# Antibody variants against a tyrosine-containing surface of RsfS

A helix-borne tyrosine, with a tryptophan and an arginine nearby, marks the surface of the bacterial ribosomal silencing factor RsfS against which a series of antibody Fv variants was ranked. A structure prediction model supplied the complexes and judged their interfaces, so neither structures nor binding effects were measured.

Target sequence: MEPLLAILREAVDEKKAIDPVVLDLKNISSITDYFLICSGKTGVQVRSIVDNIMDKLSEAGIEQPSKEGYPEARWILLDFGNVVVHVMQETDREFYGLENLWHDAKLLN

Starting Fv: VH: QVQLVQSGAEVKKPGASVKVSCKGSGYTSGVFIVHWVRQAPGQRLEWIGEINFLNGQAKYNQKFKGRVTLTVDISASTAYMELSSLRSEDTAVYYCARGGRGLSIFILGIWGQGTLVTVSS VL: DVVMTQSPLSLPVTPGEPASISCRSSQSLLNDAGYNNLNWYLQKPGQSPQLLIYGASNRASGVPDRFSGSGSGTDFTLKISRVEAEDVGVYYCMQSFEYPYTFGQGTKVEIK

In silico complex, binder last:
Amino acid sequence: MEPLLAILREAVDEKKAIDPVVLDLKNISSITDYFLICSGKTGVQVRSIVDNIMDKLSEAGIEQPSKEGYPEARWILLDFGNVVVHVMQETDREFYGLENLWHDAKLLN
Amino acid sequence: QVQLVQSGAEVKKPGASVKVSCKGSGYTSGVFIVHWVRQAPGQRLEWIGEINFLNGQAKYNQKFKGRVTLTVDISASTAYMELSSLRSEDTAVYYCARGGRGLSIFILGIWGQGTLVTVSS
Amino acid sequence: DVVMTQSPLSLPVTPGEPASISCRSSQSLLNDAGYNNLNWYLQKPGQSPQLLIYGASNRASGVPDRFSGSGSGTDFTLKISRVEAEDVGVYYCMQSFEYPYTFGQGTKVEIK
């Protein structure tokens, strides 16, 4: 888990992802163990962040997840099982407020 | 495979309310939005609104604002649409829908079977 | 609201022949990533709508390759290269670019 999160955090930082956060959902939700949430200003940046994630996974020999929402580039989801990555345009991130639901979640920075 | 199963048909009088349920399998497999769409007899499809299944945040077609309420029960894997102050023109088949495997959460990829709501005096 | 206009509204077809349905939007559906937020649905008699095409041209899983979508911006086309009996029903275009999401009037395809 920690090695995967380290790869993901590096990948999003390299593409200047906005406000990346990791939420620890263990003991709060059965959906997954962690969310990694970040955003881009445009669909082009959102795609670029996801592309760099996929490149880093390939370099590390990690099987790539399917990309939901990649062509639209409004809100792309990458489901690793116990980690779900959300790469969103800022406006959708603000509106849907995933972080607000998780008041009890442990924020991992 | 994800399936959406809706509650059964309803007959209501004008002024009443109706609450339609939409139960999905696999709510633990990801983040998704449940959309609600209706179709009056012989009419085009009409988008009512959407709700984020994880946090209950809803967005409504302004046409229905004030009369429709969308909610979720995460533990039951069920979304609900409640329409109040029913009128005869609300007679329609009501559908829930969500994204399918590999699709954007904003695309109506998988549809429930529909729930006929009849409003008659 | 974005107005979606389909043509024709009724399309009698002979089996084995091609069919073409036009959809126009009152504003561009092309986003900044080059994606068209235009989807096509088929509602067969007595059934729920089913997704055929998303993003103007991408076939949904399990959709036969005789269905194809094209167009960009405001003008879109759905084509059926060889109509089969199971293709009868009402075809809807739908925009998912701007809330509220809106549908075209529908095109009823039936065997003549």
């Amino acid at each position: 888990m920690e090695p995967l999160l380290a790869i993901l955090r590096e990948a999003v930082d390299e593409k200047k992802a906005i406000d990346p956060v990791v939420l620890d959902l263990k003991n709060i939700s059965s959906i997954t163990d962690y969310f990694l949430i970040c955003s881009g200003k445009t669909g082009v940046q959102v795609r670029s962040i996801v592309d760099n994630i996929m490149d880093k996974l390939s370099e590390a020999g990690i099987e790539q997840p399917s990309k939901e929402g990649y062509p639209e580039a409004r809100w792309i989801l990458l489901d690793f099982g116990n980690v779900v990555v959300h790469v969103m345009q800022e406006t959708d991130r603000e509106f849907y407020g995933l972080e607000n639901l998780w008041h009890d979640a442990k924020l991992l920075n | 495979q994800v399936q959406l199963v809706q509650s059964g048909a309803e007959v209501k009088k004008p002024g009443a309310s109706v609450k339609v349920s939409c139960k999905g399998s696999g709510y633990t497999s990801g983040v998704f939005i449940v959309h609600w769409v209706r179709q009056a007899p012989g009419q085009r499809l009409e988008w009512i609104g959407e709700i984020n299944f994880l946090n209950g945040q809803a967005k409504y077609n302004q046409k229905f604002k004030g009369r429709v309420t969308l909610t979720v029960d995460i533990s039951a894997s069920t979304a609900y649409m409640e329409l109040s102050s029913l009128r005869s023109e609300d007679t329609a088949v009501y559908y829930c829908a969500r994204g399918g495997r590999g699709l954007s959460i904003f695309i109506l990829g998988i549809w429930g079977q529909g729930t006929l709501v009849t409003v008659s005096s | 609201d974005v107005v979606m206009t389909q043509s024709p509204l009724s399309l009698p077809v002979t089996p084995g022949e091609p069919a073409s349905i036009s959809c126009r939007s009152s504003q561009s559906l092309l986003n900044d990533a080059g994606y068209n937020n235009l989807n096509w649905y088929l509602q067969k008699p007595g059934q729920s709508p089913q997704l055929l095409i998303y993003g103007a041209s991408n076939r949904a899983s399990g959709v036969p390759d005789r269905f194809s979508g094209s167009g960009s911006g405001t003008d879109f086309t759905l084509k059926i290269s060889r109509v089969e009996a199971e293709d009868v029903g009402v075809y809807y275009c739908m925009q998912s670019f701007e809330y509220p999401y809106t549908f075209g009037q529908g095109t009823k395809v039936e065997i003549k």

Antibody residues carry the prefix HC (heavy chain) or LC (light chain) and are numbered sequentially along each chain, not by an antibody scheme. Each round made one mutation in the running best, initially the starting Fv, and was compared with it.

## HC CDR3 and LC CDR1 around target E72 and R74

In round 1, HC F106Y added a hydroxyl to a ring that lay against target R74, W75 and Y96. The mutation was predicted to diminish binding. The variant could not be placed reliably, but a polar group may be costly to bury among these side chains.

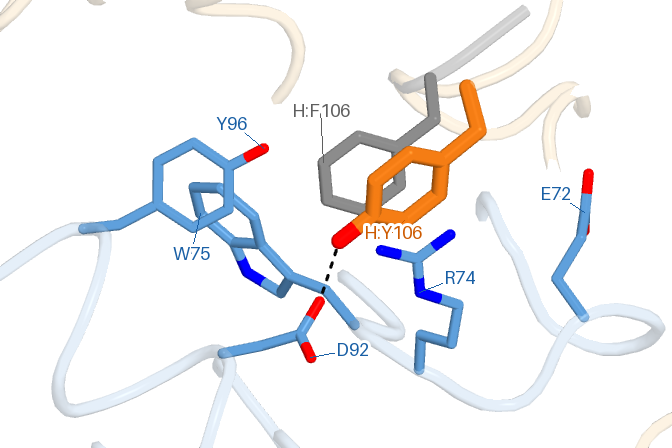
HC F106Y is shown near target R74, W75 and Y96, with the old side chain in gray, the new one in orange and target residues in blue. These views use one predicted model apiece and draw its polar contacts as dashes; the discussion ignores those that don't recur across predictions.

Round 2 tested LC D32P, at an aspartate hydrogen-bonded to the backbone of target G43. It came out far behind in the prediction, and its contacts were uncertain. Proline cannot make that side-chain bond, and its restricted backbone may also have distorted the loop.

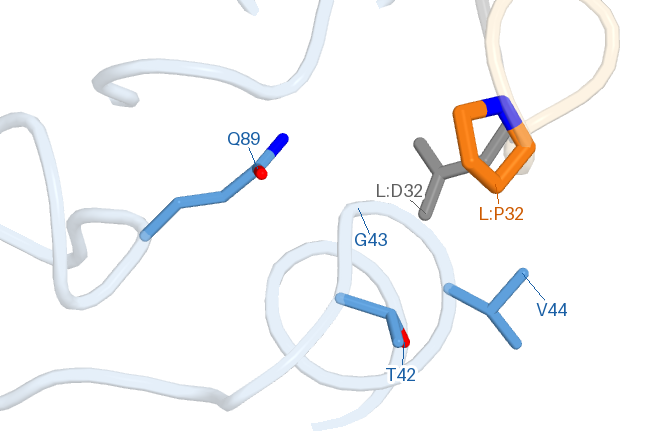
LC D32P is shown with target T42, G43, V44 and Q89.

The adjacent LC N31, which hydrogen-bonded to the backbone of target E72, was changed in round 3 by LC N31H. This was predicted to be deleterious, and no dependable arrangement emerged. Histidine can form hydrogen bonds, but its ring probably presented them in a less suitable geometry.

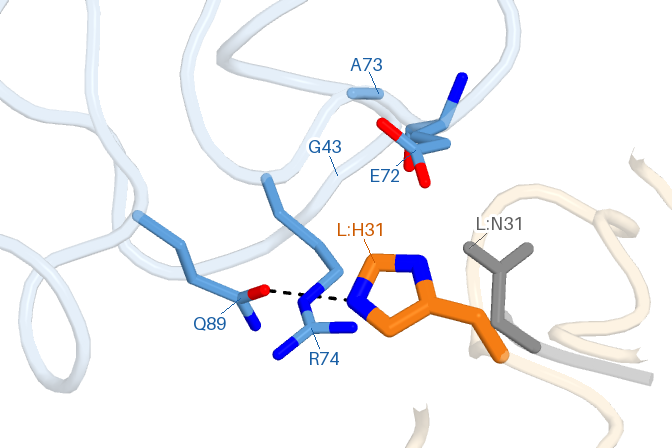
LC N31H is shown beside target E72, A73 and R74.

In round 4, HC G102W replaced a glycine that only grazed target K67 and E68. The modelled interface deteriorated sharply, leaving the docking unresolved. There may have been no room for an indole, or the loop may have needed the flexibility of glycine.

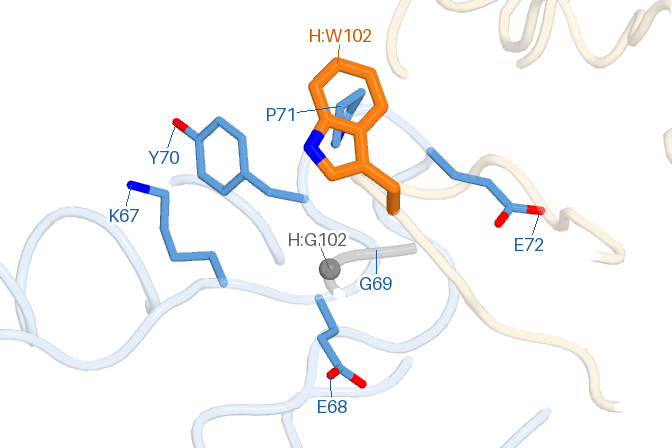
HC G102W is overlaid on the earlier design's pose, alongside target K67 through E72.

Round 5 returned to the asparagine bonded to the target E72 backbone, with LC N31K. The mutation was predicted to diminish binding greatly and gave no trustworthy contacts. Although lysine could in principle pair with the glutamate, both replacements here suggested that a short amide reaching the backbone fitted best.

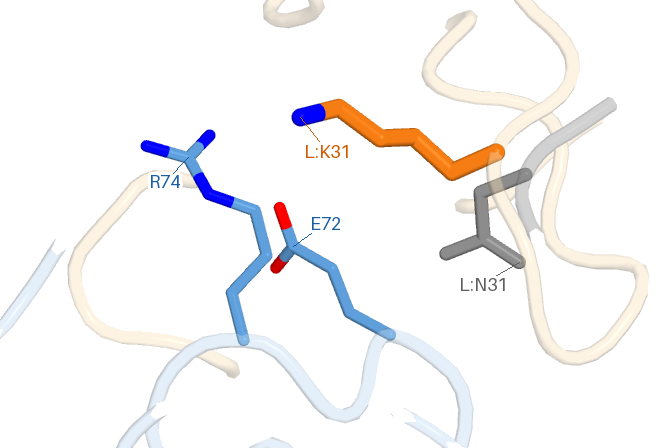
LC N31K is shown with target E72 and R74.

In round 6, LC Y35A removed a ring that rested on target P71 and E72. The variant fell far behind in the prediction. Its placement was uncertain, but aromatic rings stack well on proline, and a methyl group presumably could not cover the same surface.

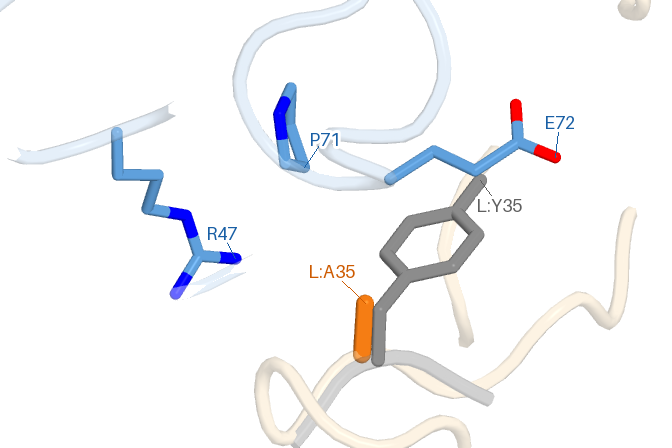
LC Y35A is shown with target R47, P71 and E72.

## HC CDR2 and CDR3 on the hydrophobic face

Round 7 introduced HC L54R where leucine contacted target I31 and F35. It was predicted to be deleterious, with no well-defined complex. A likely cause was the placement of a charged group against a nonpolar patch.

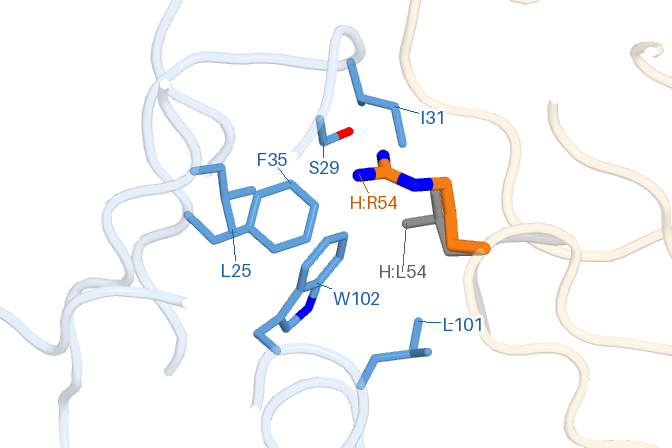
HC L54R is overlaid on the earlier design's pose, near target I31, F35, L101 and W102.

In round 8, HC F106Q exchanged the ring lying against target R74, W75 and Y96 for a flexible amide. The modelled interface deteriorated severely, and new contacts could not be assigned. Loss of aromatic packing was a plausible explanation.

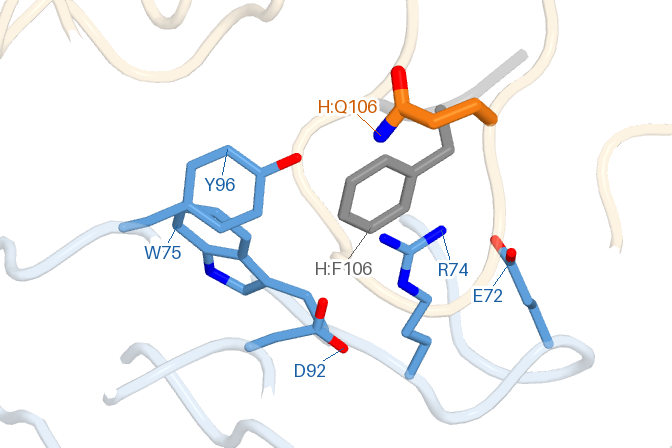
HC F106Q is overlaid on the earlier design's pose, among target R74, W75 and Y96.

Round 9 put a different ring at the same contact with target R74, W75 and Y96, through HC F106H. It too came out far behind in the prediction, without a settled orientation. All three replacements were more polar than phenylalanine, and tyrosine, which kept the six-membered ring, cost least. The site therefore appeared to prefer a nonpolar aromatic.

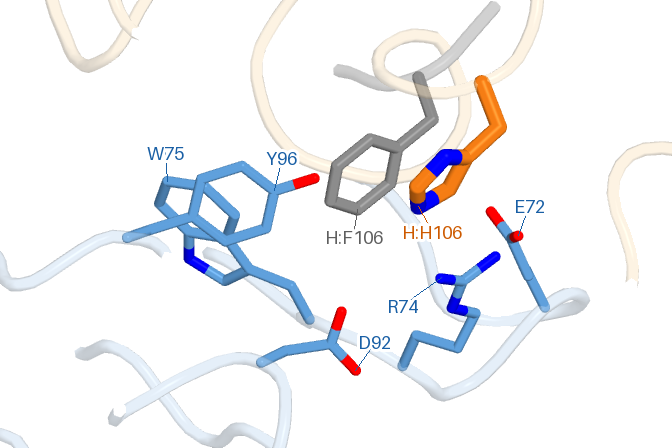
HC F106H is shown among target R74, W75 and Y96.

## The CDR3 loops of both chains

In round 10, LC F97R altered a residue with no consistent target contact. The mutation was predicted to be about neutral, and the starting Fv remained the running best. Arginine likewise found no lasting partner, which probably explained why so large a chemical change was tolerated.

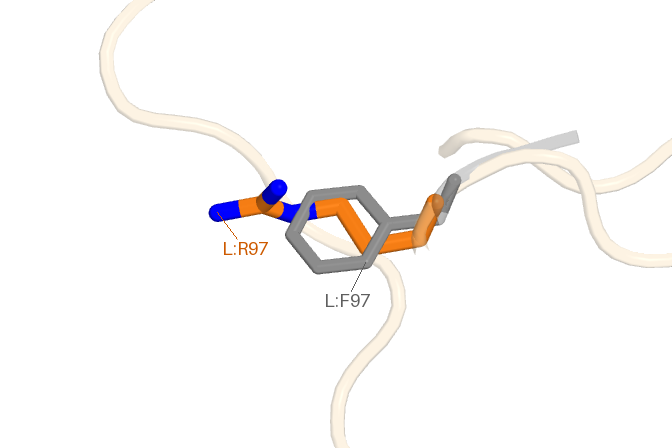
LC F97R is shown with no target residue near enough to be drawn.

Round 11 tested LC S96N, at a serine that also lacked a persistent contact with the target. It was predicted to boost binding and was carried forward in the running best. The asparagine just brushed target E72. Its extra reach may have helped, although so light a contact did not fully explain the gain.

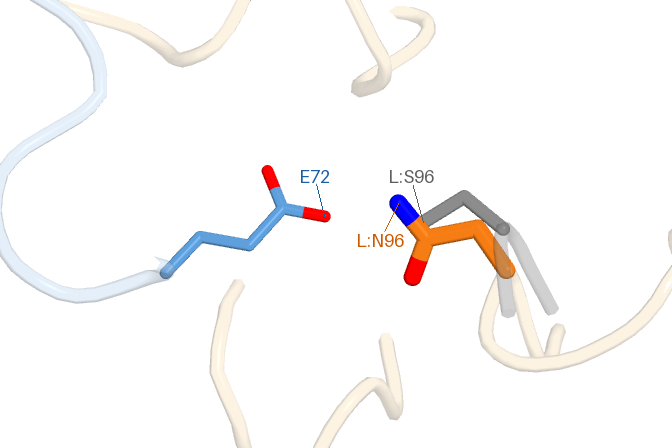
LC S96N is shown with target E72.

In round 12, HC S104Y replaced a serine hydrogen-bonded to target E72. The mutation was predicted to be strongly deleterious, and the geometry of the complex was uncertain. Tyrosine retains a hydroxyl but holds it much farther out, on a ring that was probably too bulky here.

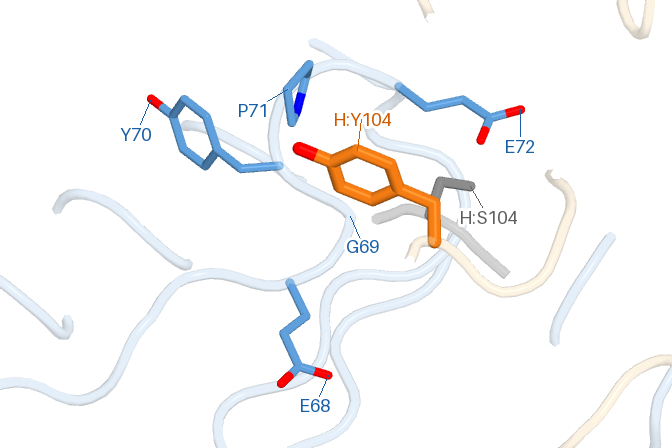
HC S104Y is shown alongside target E68 through E72.

## HC loops facing target E72, F95 and Y96

Round 13 introduced HC Q57A, shortening a glutamine that leaned on target F95 and hydrogen-bonded to its backbone. The variant came out ahead in the prediction and became the running best. Alanine gave up the bond but contacted both target F95 and Y96. A compact nonpolar group may have suited these rings better than a long polar chain that had to be held in place.

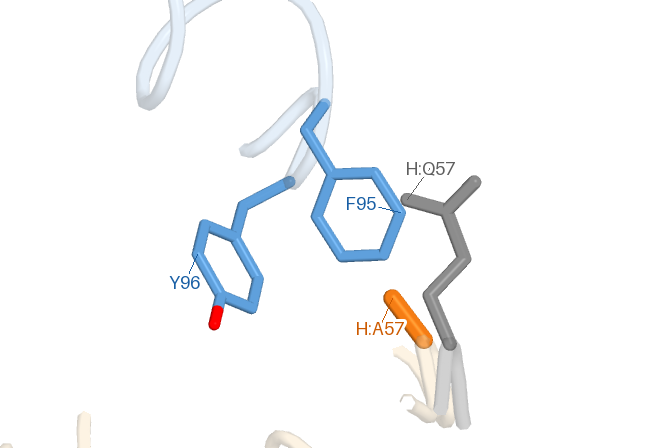
HC Q57A is shown with target F95 and Y96.

Round 14 revisited the serine bonded to target E72, with HC S104N. The modelled interface deteriorated markedly, and serine was kept. Asparagine still bonded to target E72 and also touched target G69, while HC K59 no longer lay near the like-charged target R74. These changes did not account for the loss. Taken with the tyrosine result, it suggested that the position had room only for a small side chain.

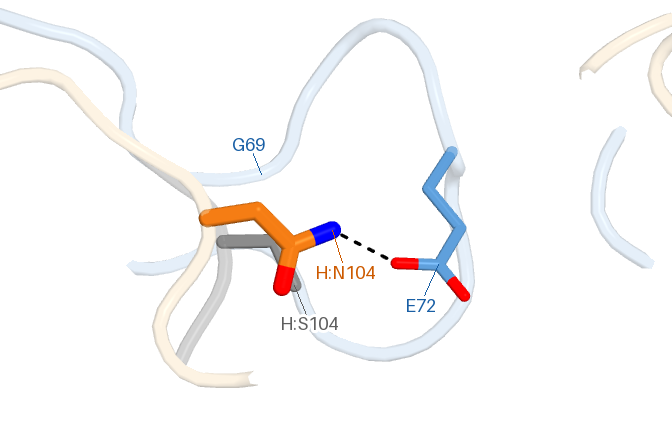
HC S104N is shown with target G69 and E72.

In round 15, HC N52L replaced an asparagine that sat against target Y96. It was predicted to boost binding substantially and joined the running best. Leucine contacted target W75 as well as Y96, and HC V31 regained a contact with target L77 seen in the starting Fv. The amide had made no hydrogen bond to the target, so a hydrocarbon of similar size probably improved packing while avoiding the cost of burying polar atoms.

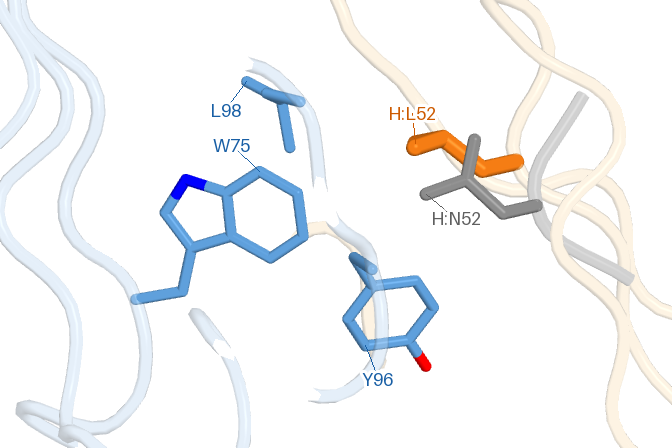
HC N52L is shown with target W75, Y96 and L98.

Round 16 tested HC E50L, at a glutamate hydrogen-bonded to target Y96. The variant came out behind in the prediction and was set aside. Leucine touched target Y96 without bonding to it, and LC Y99 stopped packing against target R74. HC K59 also ceased to lie close to that arginine, but any relief of repulsion was apparently outweighed by the lost interactions.

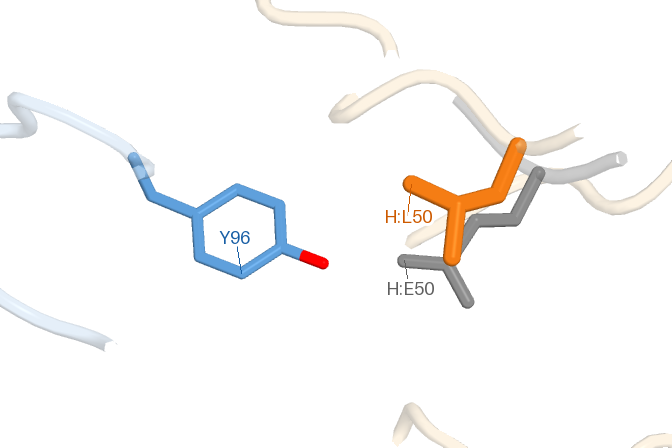
HC E50L is shown with target Y96.

In round 17, HC I33L moved the branch point of a side chain resting on target Y96. Predicted binding was essentially unchanged, and isoleucine was retained. Leucine made the same contact, suggesting that either isomer supplied enough nonpolar surface.

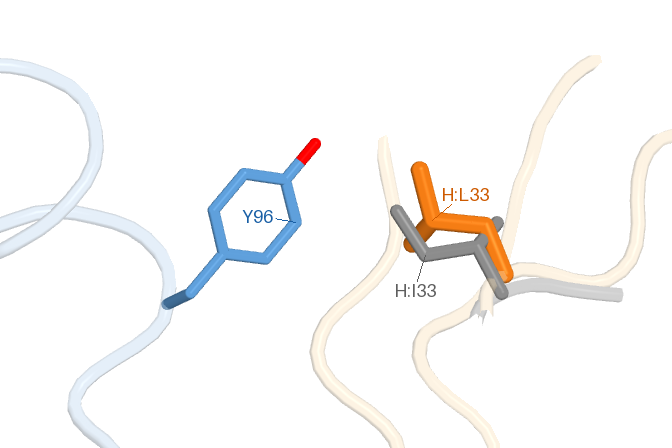
HC I33L is shown with target Y96.

## The interface as a whole

The best design combined HC N52L/Q57A with LC S96N. It came out far ahead of the starting Fv in the prediction, and its interface was modelled with confidence.

Final Fv: VH: QVQLVQSGAEVKKPGASVKVSCKGSGYTSGVFIVHWVRQAPGQRLEWIGEILFLNGAAKYNQKFKGRVTLTVDISASTAYMELSSLRSEDTAVYYCARGGRGLSIFILGIWGQGTLVTVSS VL: DVVMTQSPLSLPVTPGEPASISCRSSQSLLNDAGYNNLNWYLQKPGQSPQLLIYGASNRASGVPDRFSGSGSGTDFTLKISRVEAEDVGVYYCMQNFEYPYTFGQGTKVEIK

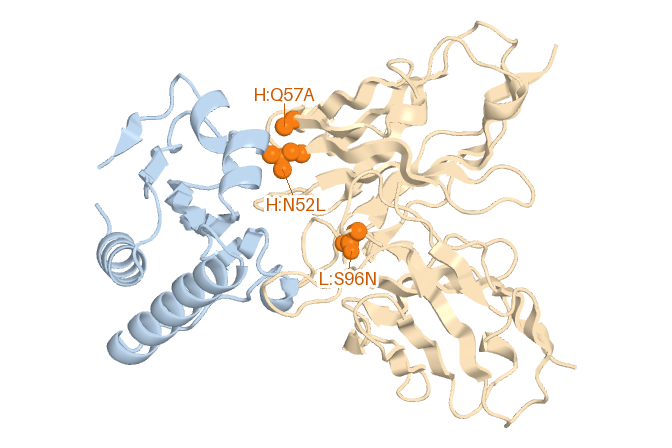
The final complex is shown with the target in pale blue, the Fv in pale orange and the side chains of HC N52L/Q57A and LC S96N as orange spheres.

The predictions favored nonpolar cover for target W75 and Y96: phenylalanine at HC 106, leucine at HC 52, alanine at HC 57 and either isoleucine or leucine at HC 33. HC L54 extended this cover to target I31 and F35. Not every neighbor of target Y96 gained from being hydrophobic, since hydrogen-bonding HC E50 was preferred to leucine. Among positions left unvaried, HC V31 and HC I105 added packing, while LC Y99 and LC Y101 hydrogen-bonded to target R74.

Around target E72 and G43, the predictions favored short polar side chains, namely HC S104, LC N31, LC D32 and LC N96, together with the ring of LC Y35 over target P71. They argued against added bulk at HC 102, HC 104 and LC 31, proline at LC 32, truncation of LC Y35, arginine at HC 54 and added polarity at HC 106.